# Binder notebook: antibody Fv changes against FAD assembly factor SdhE

Target, FAD assembly factor SdhE (Deltaproteobacteria bacterium): MDEERDIIIKKIRFHASKRSSLELELVLNRFLDRCLESFDCDELLSVEKLLSVDDLELSKAIFRKKSPPVEMEHGLWQRILDSIYEDE

Starting antibody Fv, the first parent, each chain numbered sequentially: VH: EVQLQQFGAELVKPGASVKISCKASGYTFILQLYDWVKQSHGKSLEWIGDILASDGDAVYNQKFKGKATLTVDKSSSTAYMELRSLTSEDTAIYYCARLYYYYLKHWGQGTSVTVSS VL: DIVMTQSPSSLSVSAGEKVTMSCKSSQSLYDDYYKENDLAWYQQKPGQPPKLLISGASTRESGVPDRFTGSGSGTDFTLTISSVQAEDLAVYYCQNVYSDPYTFGAGTKLELK

This is the structural model for those sequences.
Amino acid sequence: MDEERDIIIKKIRFHASKRSSLELELVLNRFLDRCLESFDCDELLSVEKLLSVDDLELSKAIFRKKSPPVEMEHGLWQRILDSIYEDE
Amino acid sequence: EVQLQQFGAELVKPGASVKISCKASGYTFILQLYDWVKQSHGKSLEWIGDILASDGDAVYNQKFKGKATLTVDKSSSTAYMELRSLTSEDTAIYYCARLYYYYLKHWGQGTSVTVSS
Amino acid sequence: DIVMTQSPSSLSVSAGEKVTMSCKSSQSLYDDYYKENDLAWYQQKPGQPPKLLISGASTRESGVPDRFTGSGSGTDFTLTISSVQAEDLAVYYCQNVYSDPYTFGAGTKLELK
Repeated sequence: MDEERDIIIKKIRFHASKRSSLELELVLNRFLDRCLESFDCDELLSVEKLLSVDDLELSKAIFRKKSPPVEMEHGLWQRILDSIYEDE
Repeated sequence: EVQLQQFGAELVKPGASVKISCKASGYTFILQLYDWVKQSHGKSLEWIGDILASDGDAVYNQKFKGKATLTVDKSSSTAYMELRSLTSEDTAIYYCARLYYYYLKHWGQGTSVTVSS
Repeated sequence: DIVMTQSPSSLSVSAGEKVTMSCKSSQSLYDDYYKENDLAWYQQKPGQPPKLLISGASTRESGVPDRFTGSGSGTDFTLTISSVQAEDLAVYYCQNVYSDPYTFGAGTKLELK
């Protein structure tokens, strides 16, 4: 792991922990705990961009809309959605 | 396993209200949207609305605004729909269903509401 | 509101025959992100809730026999049963999953002769 990667990962975890919505906190923590250490640079940047979206818009995108609120690869978005159903 | 439990029948008078329950089990209740669907006597299905269990935010079909109210009780993992000012046009089977990757995959057995004089 | 129009209202066929039924939407259901159409097909047998058969206009749900095929795009959709079985007797509904209200068609009732 390089130092720049570690800085981005810490930033991602910080922003994920600052959510006020319980549903977002749970889904995002499931997603990051499962996938974060395996992300390439493009995936890390996509996730960082996603986490800049406010709670209302992000919750609407994850639970009601079928598309992400920022540009994101289908596979990465799918892994976020999979975290909704992880306990099944 | 994923389950949505509804109870079978309500007989009510015109002008009254009824509150229908949908008890969920087998998954994380607060992460789900719960949809409600009306079916009049083996006819077509009508989408009433949905509710996000975590915050109780509901979206309604405009046709059912003022008629239906969606709520949740997180402590009992139960979604509710209340129908008010009942008329004979409200006689129907009412289903709750859960979205699974944006499609209604899991359905309750339905609650039959009969409005009679 | 997106209007979903199904035809015919009923079909009567012999076991083993091919059945085709139509669902038309008043506007396109094509989802630019997923590159698929936001349409569902349901089977409903008497006394039962609807059962999801097809998602994304053409994706069979788990446990659905391969004799069921969803096809079409944009505004014109088709459900085909290649060789009808007795257990396929039901009413079939299509649903707009593109935008709320998530409207249903009036259904096509399948009967055996």

All structures and binding outcomes below came from a computer model; none was measured at the bench.

## Trial 1: heavy-chain p.Leu99Val with light-chain p.Tyr34Asp

On the matter of heavy-chain p.Leu99Val with light-chain p.Tyr34Asp, predicted binding was about level with the parent, which stayed in place. In CDR-H3, Leu99 had only grazed target Phe63 and Tyr85, and Val99 still grazed Tyr85. In CDR-L1, the Tyr34 side chain had hydrogen-bonded to the Lys66 backbone and to Trp77; Asp34 kept only marginal contact with Lys66 and His74. An acid near basic Lys66 may have offset part of that loss.

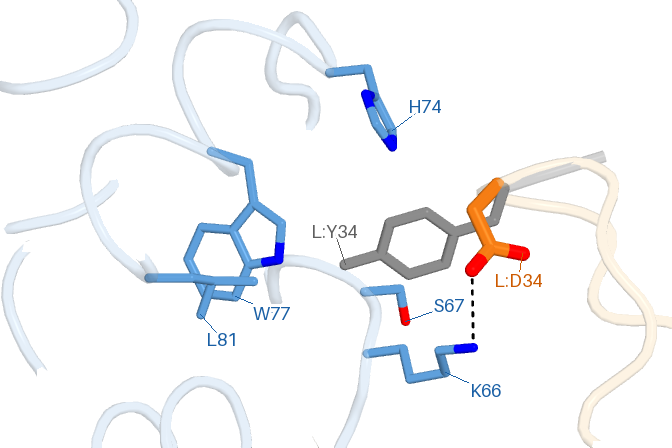
Light-chain p.Tyr34Asp near target Lys66, His74 and Trp77, with the old side chain gray, the new one orange and the target's residues blue. In every panel, a dashed line is a polar contact in that particular model; the text follows the consensus of the predictions, so the two can differ.

## Trial 2: heavy-chain p.Leu52Thr with p.Arg98Val

Predicted affinity for the heavy-chain p.Leu52Thr and p.Arg98Val variant went down, and the parent was kept. In CDR-H2, Leu52 had rested against target Phe63; Thr52 hydrogen-bonded to Arg64 instead. In CDR-H3, Arg98 had formed a salt bridge with Glu88 and lain against Tyr85, whereas Val98 held no lasting contact. The lost charge pair with Glu88 probably mattered, though the pairing leaves the blame shared.

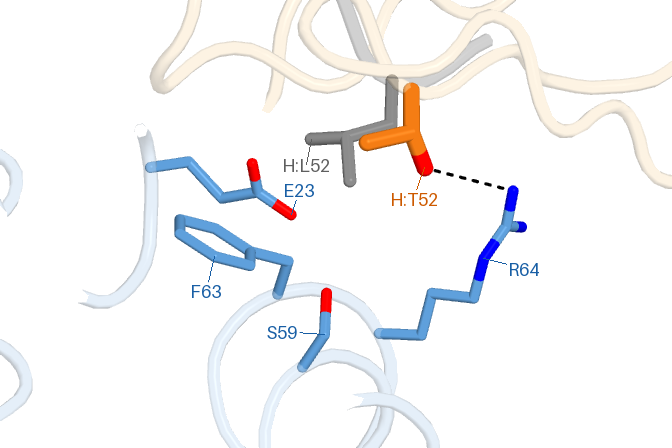
Heavy-chain p.Leu52Thr near target Glu23, Phe63 and Arg64.

## Trial 3: heavy-chain p.Thr28Ile with p.Tyr102Trp

Binding affinity following heavy-chain p.Thr28Ile with p.Tyr102Trp turned out nearly unchanged in the model, so neither change was carried forward. In CDR-H1, the Thr28 side chain had hydrogen-bonded to target Arg30 and Asp87. Ile28 lost those bonds but kept its backbone hydrogen bond to Asp87. In CDR-H3, the Tyr102 side chain had hydrogen-bonded to the backbone of Ile62 and Lys65; Trp102 gave that up and lay against Lys66 and Leu81. The larger aromatic surface may have made up for the lost polar contacts.

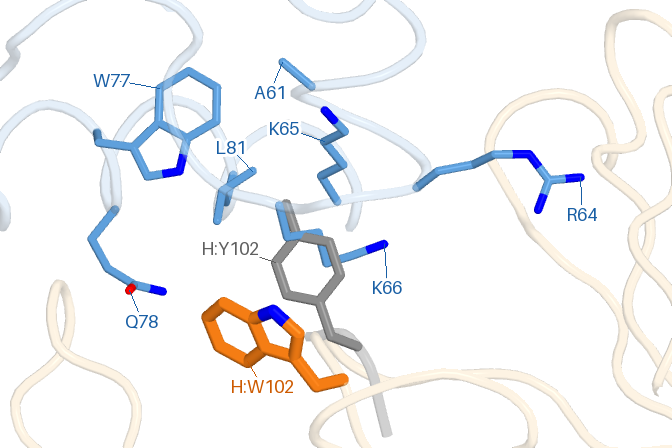
Heavy-chain p.Tyr102Trp near target Lys65, Lys66 and Leu81.

## Trial 4: heavy-chain p.Leu33Trp with p.Arg98His

With heavy-chain p.Leu33Trp and p.Arg98His introduced, the computed verdict for binding was impairment, and the parent stayed. In CDR-H1, Leu33 had touched target Arg64. Trp33 kept that contact and added Phe63, including a side-chain hydrogen bond to its backbone. His98 still lay against Tyr85 but lost the salt bridge with Glu88. As with Val98, the missing charge pair is a likely cost, though the bulk of Trp33 was not tested separately.

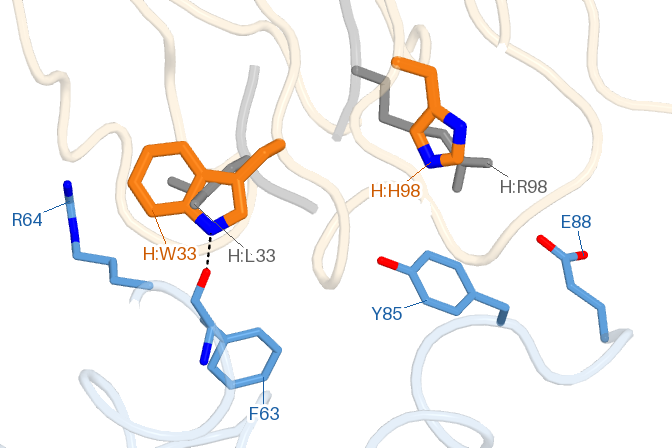
Heavy-chain p.Leu33Trp and p.Arg98His near target Phe63, Arg64, Tyr85 and Glu88.

## Trial 5: heavy-chain p.Tyr101Ser and p.Tyr103Phe with light-chain p.Asp38Tyr

Quick pass on heavy-chain p.Tyr101Ser and p.Tyr103Phe with light-chain p.Asp38Tyr: the combination seemed to hurt predicted binding badly, and the parent was retained. Tyr101 had lain against target Leu81, Asp82 and Tyr85 and hydrogen-bonded to Asp82; Ser101 kept only a backbone hydrogen bond to Tyr85. Phe103 lost a hydrogen bond to Lys66, and light-chain Tyr38 lost a salt bridge with the same lysine. Small Ser101 cannot replace an aromatic ring, a plausible part of the large drop.

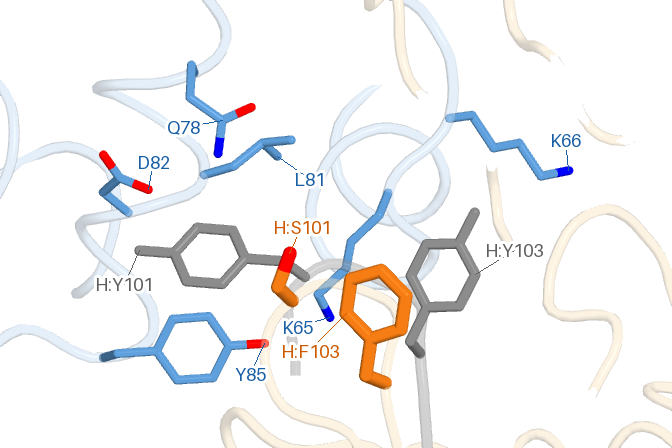
Heavy-chain p.Tyr101Ser and p.Tyr103Phe near target Lys66, Leu81, Asp82 and Tyr85.

## Trial 6: heavy-chain p.Ile30Thr with p.Tyr102Trp

On the matter of heavy-chain p.Ile30Thr with p.Tyr102Trp, predicted binding improved, and the pair became the new parent. In CDR-H1, Ile30 had sat against target Leu22; Thr30 turned up against Glu23. Trp102 again lay against Lys66 and Leu81. Elsewhere, heavy-chain Lys74 gained a salt bridge with Glu23. Polar Thr30 probably suits acidic Glu23 better than Ile does, but no trial separated it from Trp102.

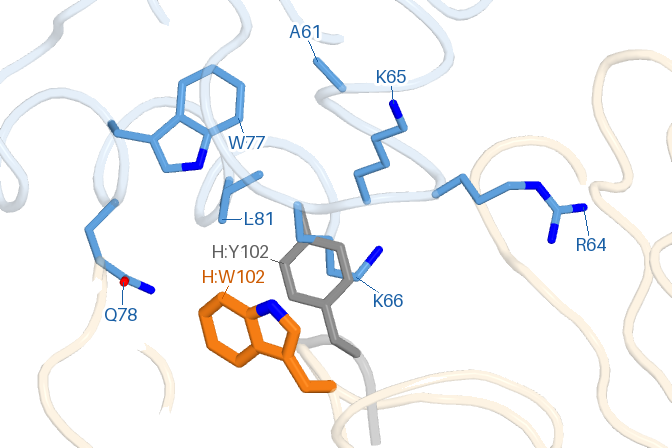
Heavy-chain p.Tyr102Trp near target Lys65, Lys66 and Leu81.

## Trial 7: heavy-chain p.Thr28Tyr with p.Tyr101Phe

Predicted affinity for the heavy-chain p.Thr28Tyr and p.Tyr101Phe variant went down sharply, leaving the parent in place. Thr28 had held target Asp87 through backbone and side-chain hydrogen bonds; Tyr28 lost both and moved against Glu23 and Val27. Phe101 still covered Leu81 and Tyr85, but its hydrogen bonds to Asp82 and Tyr85 were gone. Phe has no hydroxyl to offer Asp82, which may explain part of the fall.

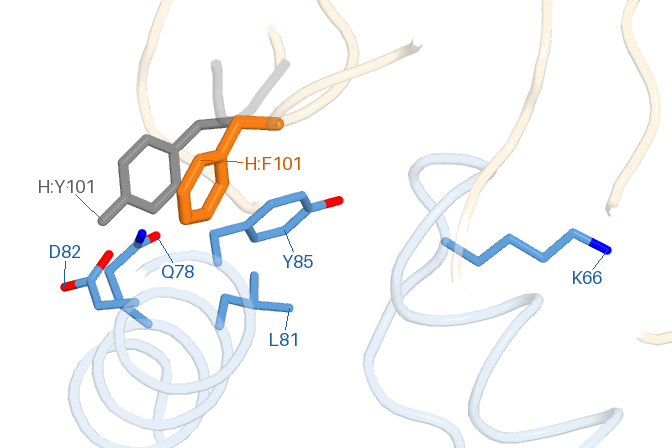
Heavy-chain p.Tyr101Phe near target Leu81, Asp82 and Tyr85.

## Trial 8: heavy-chain p.Leu33Phe with p.Val59Pro

Binding affinity following heavy-chain p.Leu33Phe with p.Val59Pro turned out much lower in the model, and the parent was kept. Leu33 had touched target Arg64; Phe33 touched Arg64 and Phe63. In CDR-H2, Val59 had made slight contact with Arg64, and Pro59 made none that lasted. Thr30 also came away from Glu23. These small differences do not account for so large a loss.

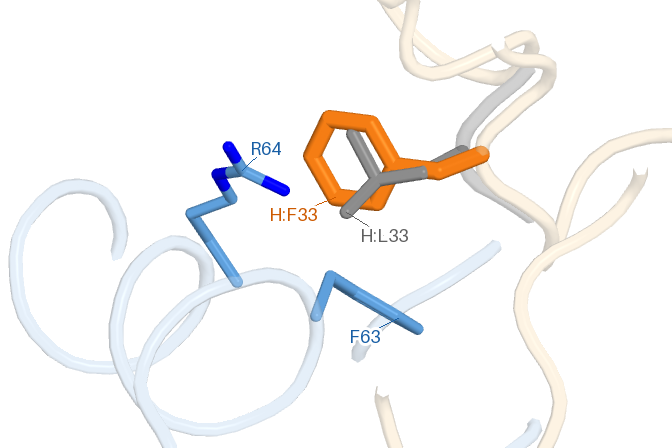
Heavy-chain p.Leu33Phe near target Phe63 and Arg64.

## Trial 9: heavy-chain p.Leu31Arg and p.Leu99Trp with light-chain p.Tyr34Phe

With heavy-chain p.Leu31Arg and p.Leu99Trp and light-chain p.Tyr34Phe introduced, the predicted verdict for binding was impairment, and the parent stayed. In CDR-H1, Leu31 had nestled among target Glu23, Leu26, Val27, Phe63 and Ile84. Arg31 formed salt bridges with Glu23 and Asp87 but also sat near like-charged Arg30. Trp99 reached Lys65, while Phe34 kept Trp77 and lost the hydrogen bonds Tyr34 had made. Repulsion from Arg30 may have undercut the new salt bridges.

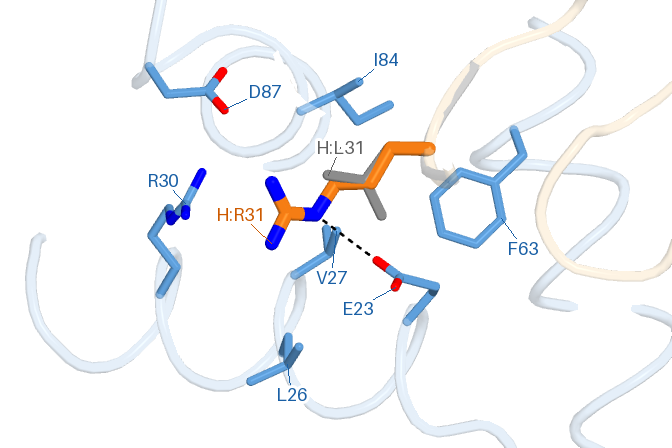
Heavy-chain p.Leu31Arg near target Glu23, Arg30, Phe63, Ile84 and Asp87.

## Trial 10: heavy-chain p.Thr28Ile and p.Ser54Met with light-chain p.Tyr34Phe

Quick pass on heavy-chain p.Thr28Ile and p.Ser54Met with light-chain p.Tyr34Phe: the set seemed to help predicted binding, and all of it passed into the new parent. Ile28 kept the backbone hydrogen bond to target Asp87. In CDR-H2, Ser54 had touched Glu23; Met54 touched Glu23 and Phe63. Phe34 lay against His74 and Trp77 without Tyr34's hydrogen bonds. Met54's longer nonpolar side chain plausibly suits Phe63, but the gain belongs to the set.

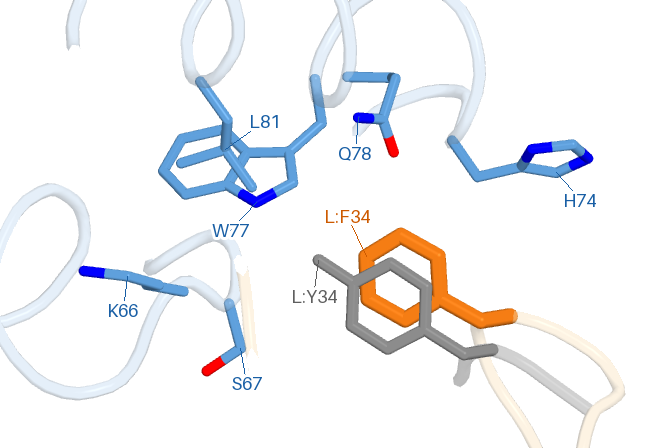
Light-chain p.Tyr34Phe near target Lys66, His74 and Trp77.

## Trial 11: heavy-chain p.Leu31Lys with p.Asp57Gln

On the matter of heavy-chain p.Leu31Lys with p.Asp57Gln, predicted binding suffered heavily, and the parent was retained. Leu31 had rested against target Glu23, Phe63 and Ile84. Lys31 lay against Val27, hydrogen-bonded to the Ile84 backbone and came close to like-charged Arg30. In CDR-H2, Gln57 kept a backbone hydrogen bond to Arg64 but lost Asp57's salt bridge. Neutral Gln cannot replace that charge pair, a probable contributor alongside Lys31.

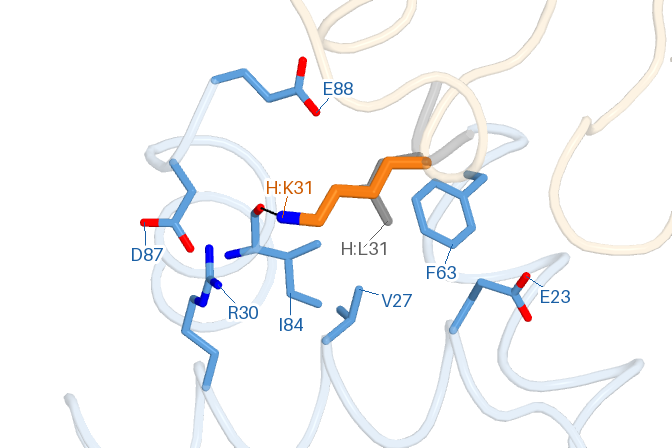
Heavy-chain p.Leu31Lys near target Val27, Arg30, Phe63 and Ile84.

## Trial 12: heavy-chain p.Tyr27Asp, p.Leu99Val and p.Tyr101Arg

Predicted affinity for the heavy-chain p.Tyr27Asp, p.Leu99Val and p.Tyr101Arg variant went down by a wide margin, so the parent stayed. In CDR-H1, Tyr27 had lain against target Glu88; Asp27 placed a like charge there. Arg101 formed a salt bridge with Asp82 and still touched Tyr85, but lost Leu81. Val99 had no lasting contact. Repulsion between Asp27 and Glu88 is one likely cost among these joint changes.

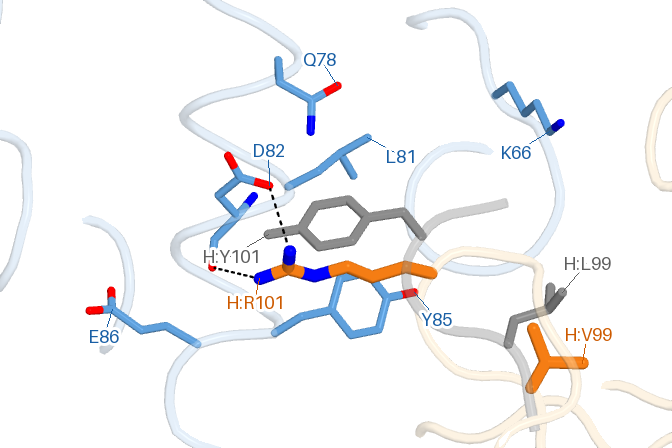
Heavy-chain p.Tyr101Arg and p.Leu99Val near target Leu81, Asp82 and Tyr85.

## Trial 13: heavy-chain p.Gly26His with p.Tyr27Glu

Binding affinity following heavy-chain p.Gly26His with p.Tyr27Glu turned out lower in the model, and the parent was kept. His26 made only marginal contact with target Asp87 and Glu88, much as Gly26 had with Asp87. Glu27 gave up Tyr27's contact with Glu88 and sat near like-charged Asp87. Ile28 also left Asp87 for Glu23. A second acid at position 27 probably met the same repulsion as Asp27.

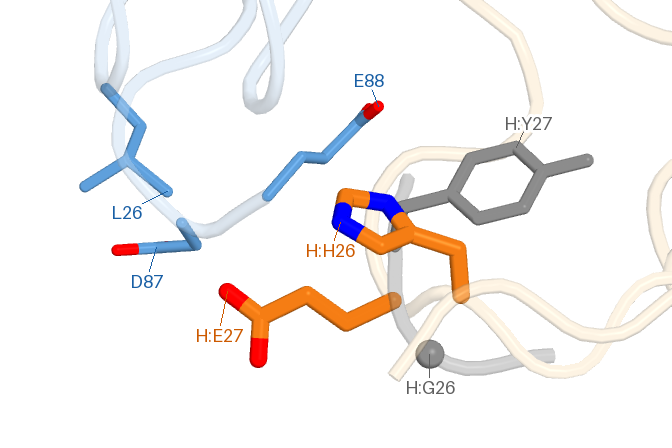
Heavy-chain p.Tyr27Glu and p.Gly26His near target Leu26, Asp87 and Glu88, with the old binder laid onto the new pose.

## Trial 14: heavy-chain p.Leu33Ile with light-chain p.Tyr33Phe

With heavy-chain p.Leu33Ile and light-chain p.Tyr33Phe introduced, the modelled verdict for binding was improvement, and both entered the new parent. Heavy-chain Ile33 touched target Arg64, as Leu33 had. In CDR-L1, the Tyr33 side chain had hydrogen-bonded to the backbone of Met72, Glu73 and His74. Phe33 lost those bonds and lay against Ser67, Pro68, His74 and Trp77. A purely nonpolar ring may suit Pro68 and Trp77 well, though Ile33 could share the credit.

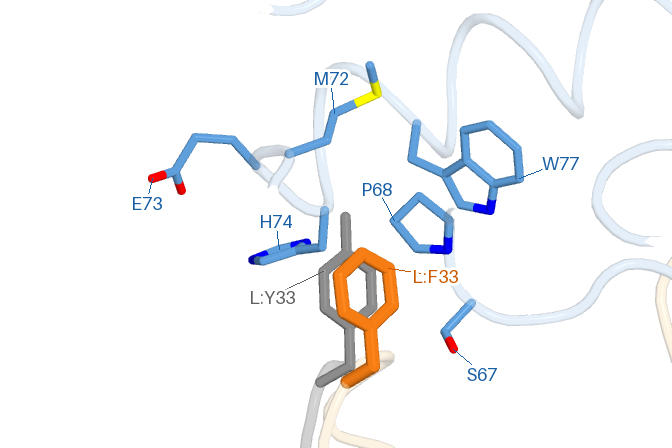
Light-chain p.Tyr33Phe near target Pro68, Met72, His74 and Trp77.

## Trial 15: heavy-chain p.Ile28Thr with p.Leu31Phe

Quick pass on heavy-chain p.Ile28Thr with p.Leu31Phe: the pair seemed to hurt predicted binding, and the parent stayed. Thr28 kept the backbone hydrogen bond to target Asp87 and regained a side-chain one. Phe31 spread over Glu23, Leu26, Val27, Arg30, Phe63 and Ile84, more widely than Leu31. Meanwhile, Trp102 lost its contacts with Lys65. The broader reach of Phe31 leaves the decline largely unexplained.

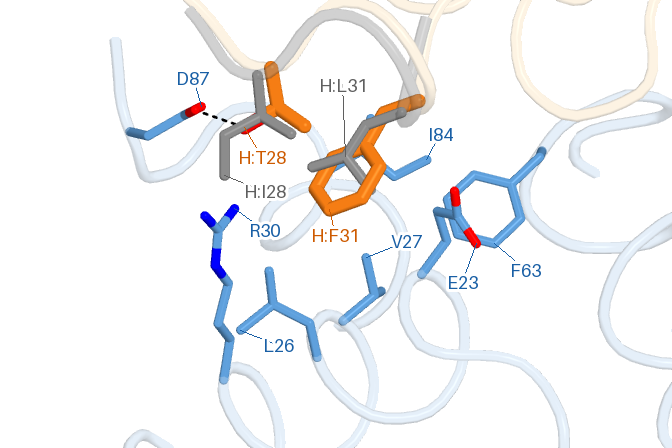
Heavy-chain p.Leu31Phe and p.Ile28Thr near target Glu23, Arg30, Phe63, Ile84 and Asp87.

## The overall best design

The parent set in Trial 14 finished as the overall best, with predicted binding far better than the start. It carries heavy-chain p.Thr28Ile, p.Ile30Thr, p.Leu33Ile, p.Ser54Met and p.Tyr102Trp, and light-chain p.Tyr33Phe and p.Tyr34Phe.

Final heavy and light chains: VH: EVQLQQFGAELVKPGASVKISCKASGYIFTLQIYDWVKQSHGKSLEWIGDILAMDGDAVYNQKFKGKATLTVDKSSSTAYMELRSLTSEDTAIYYCARLYYWYLKHWGQGTSVTVSS VL: DIVMTQSPSSLSVSAGEKVTMSCKSSQSLYDDFFKENDLAWYQQKPGQPPKLLISGASTRESGVPDRFTGSGSGTDFTLTISSVQAEDLAVYYCQNVYSDPYTFGAGTKLELK

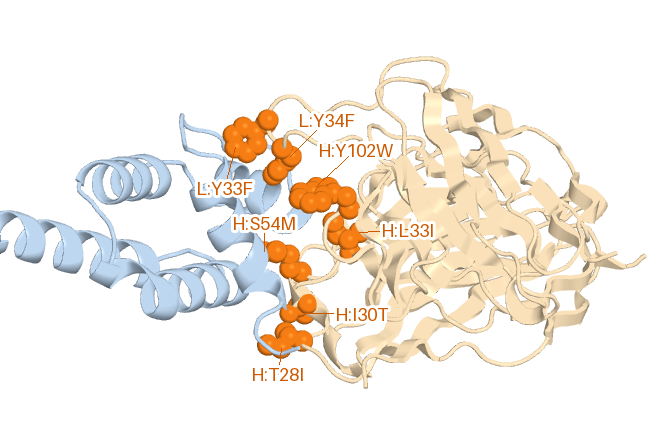
The whole final complex, target pale blue and binder pale orange, with side chains that differ from the start as orange spheres.

## What this target wants from a binder

The predictions favor a binder that matches charge at the rim and places nonpolar or aromatic side chains between. In the heavy chain, they favor keeping Arg98 opposite target Glu88 and Asp57 opposite Arg64; every trial that removed either charge fell. Tyr101 looks best left alone, since Ser, Phe and Arg there all came with large predicted losses, always beside other changes.

Position 31 favors Leu: Arg, Lys and even Phe accompanied declines. Position 27 favors Tyr, and acids are best avoided beside Asp87 and Glu88. Thr30 near Glu23, Met54 near Phe63 and Trp102 near Leu81 arrived in improved sets, so their separate worth is open. Ile28 was level in one pairing and part of a gain in another. At position 33, Ile joined a gain, while bulkier Trp and Phe joined losses.

In the light chain, Phe33 and Phe34 suit the patch around Pro68, His74 and Trp77, although Phe34 also appeared in a weaker set. The lost tyrosine hydrogen bonds there seem affordable in the model.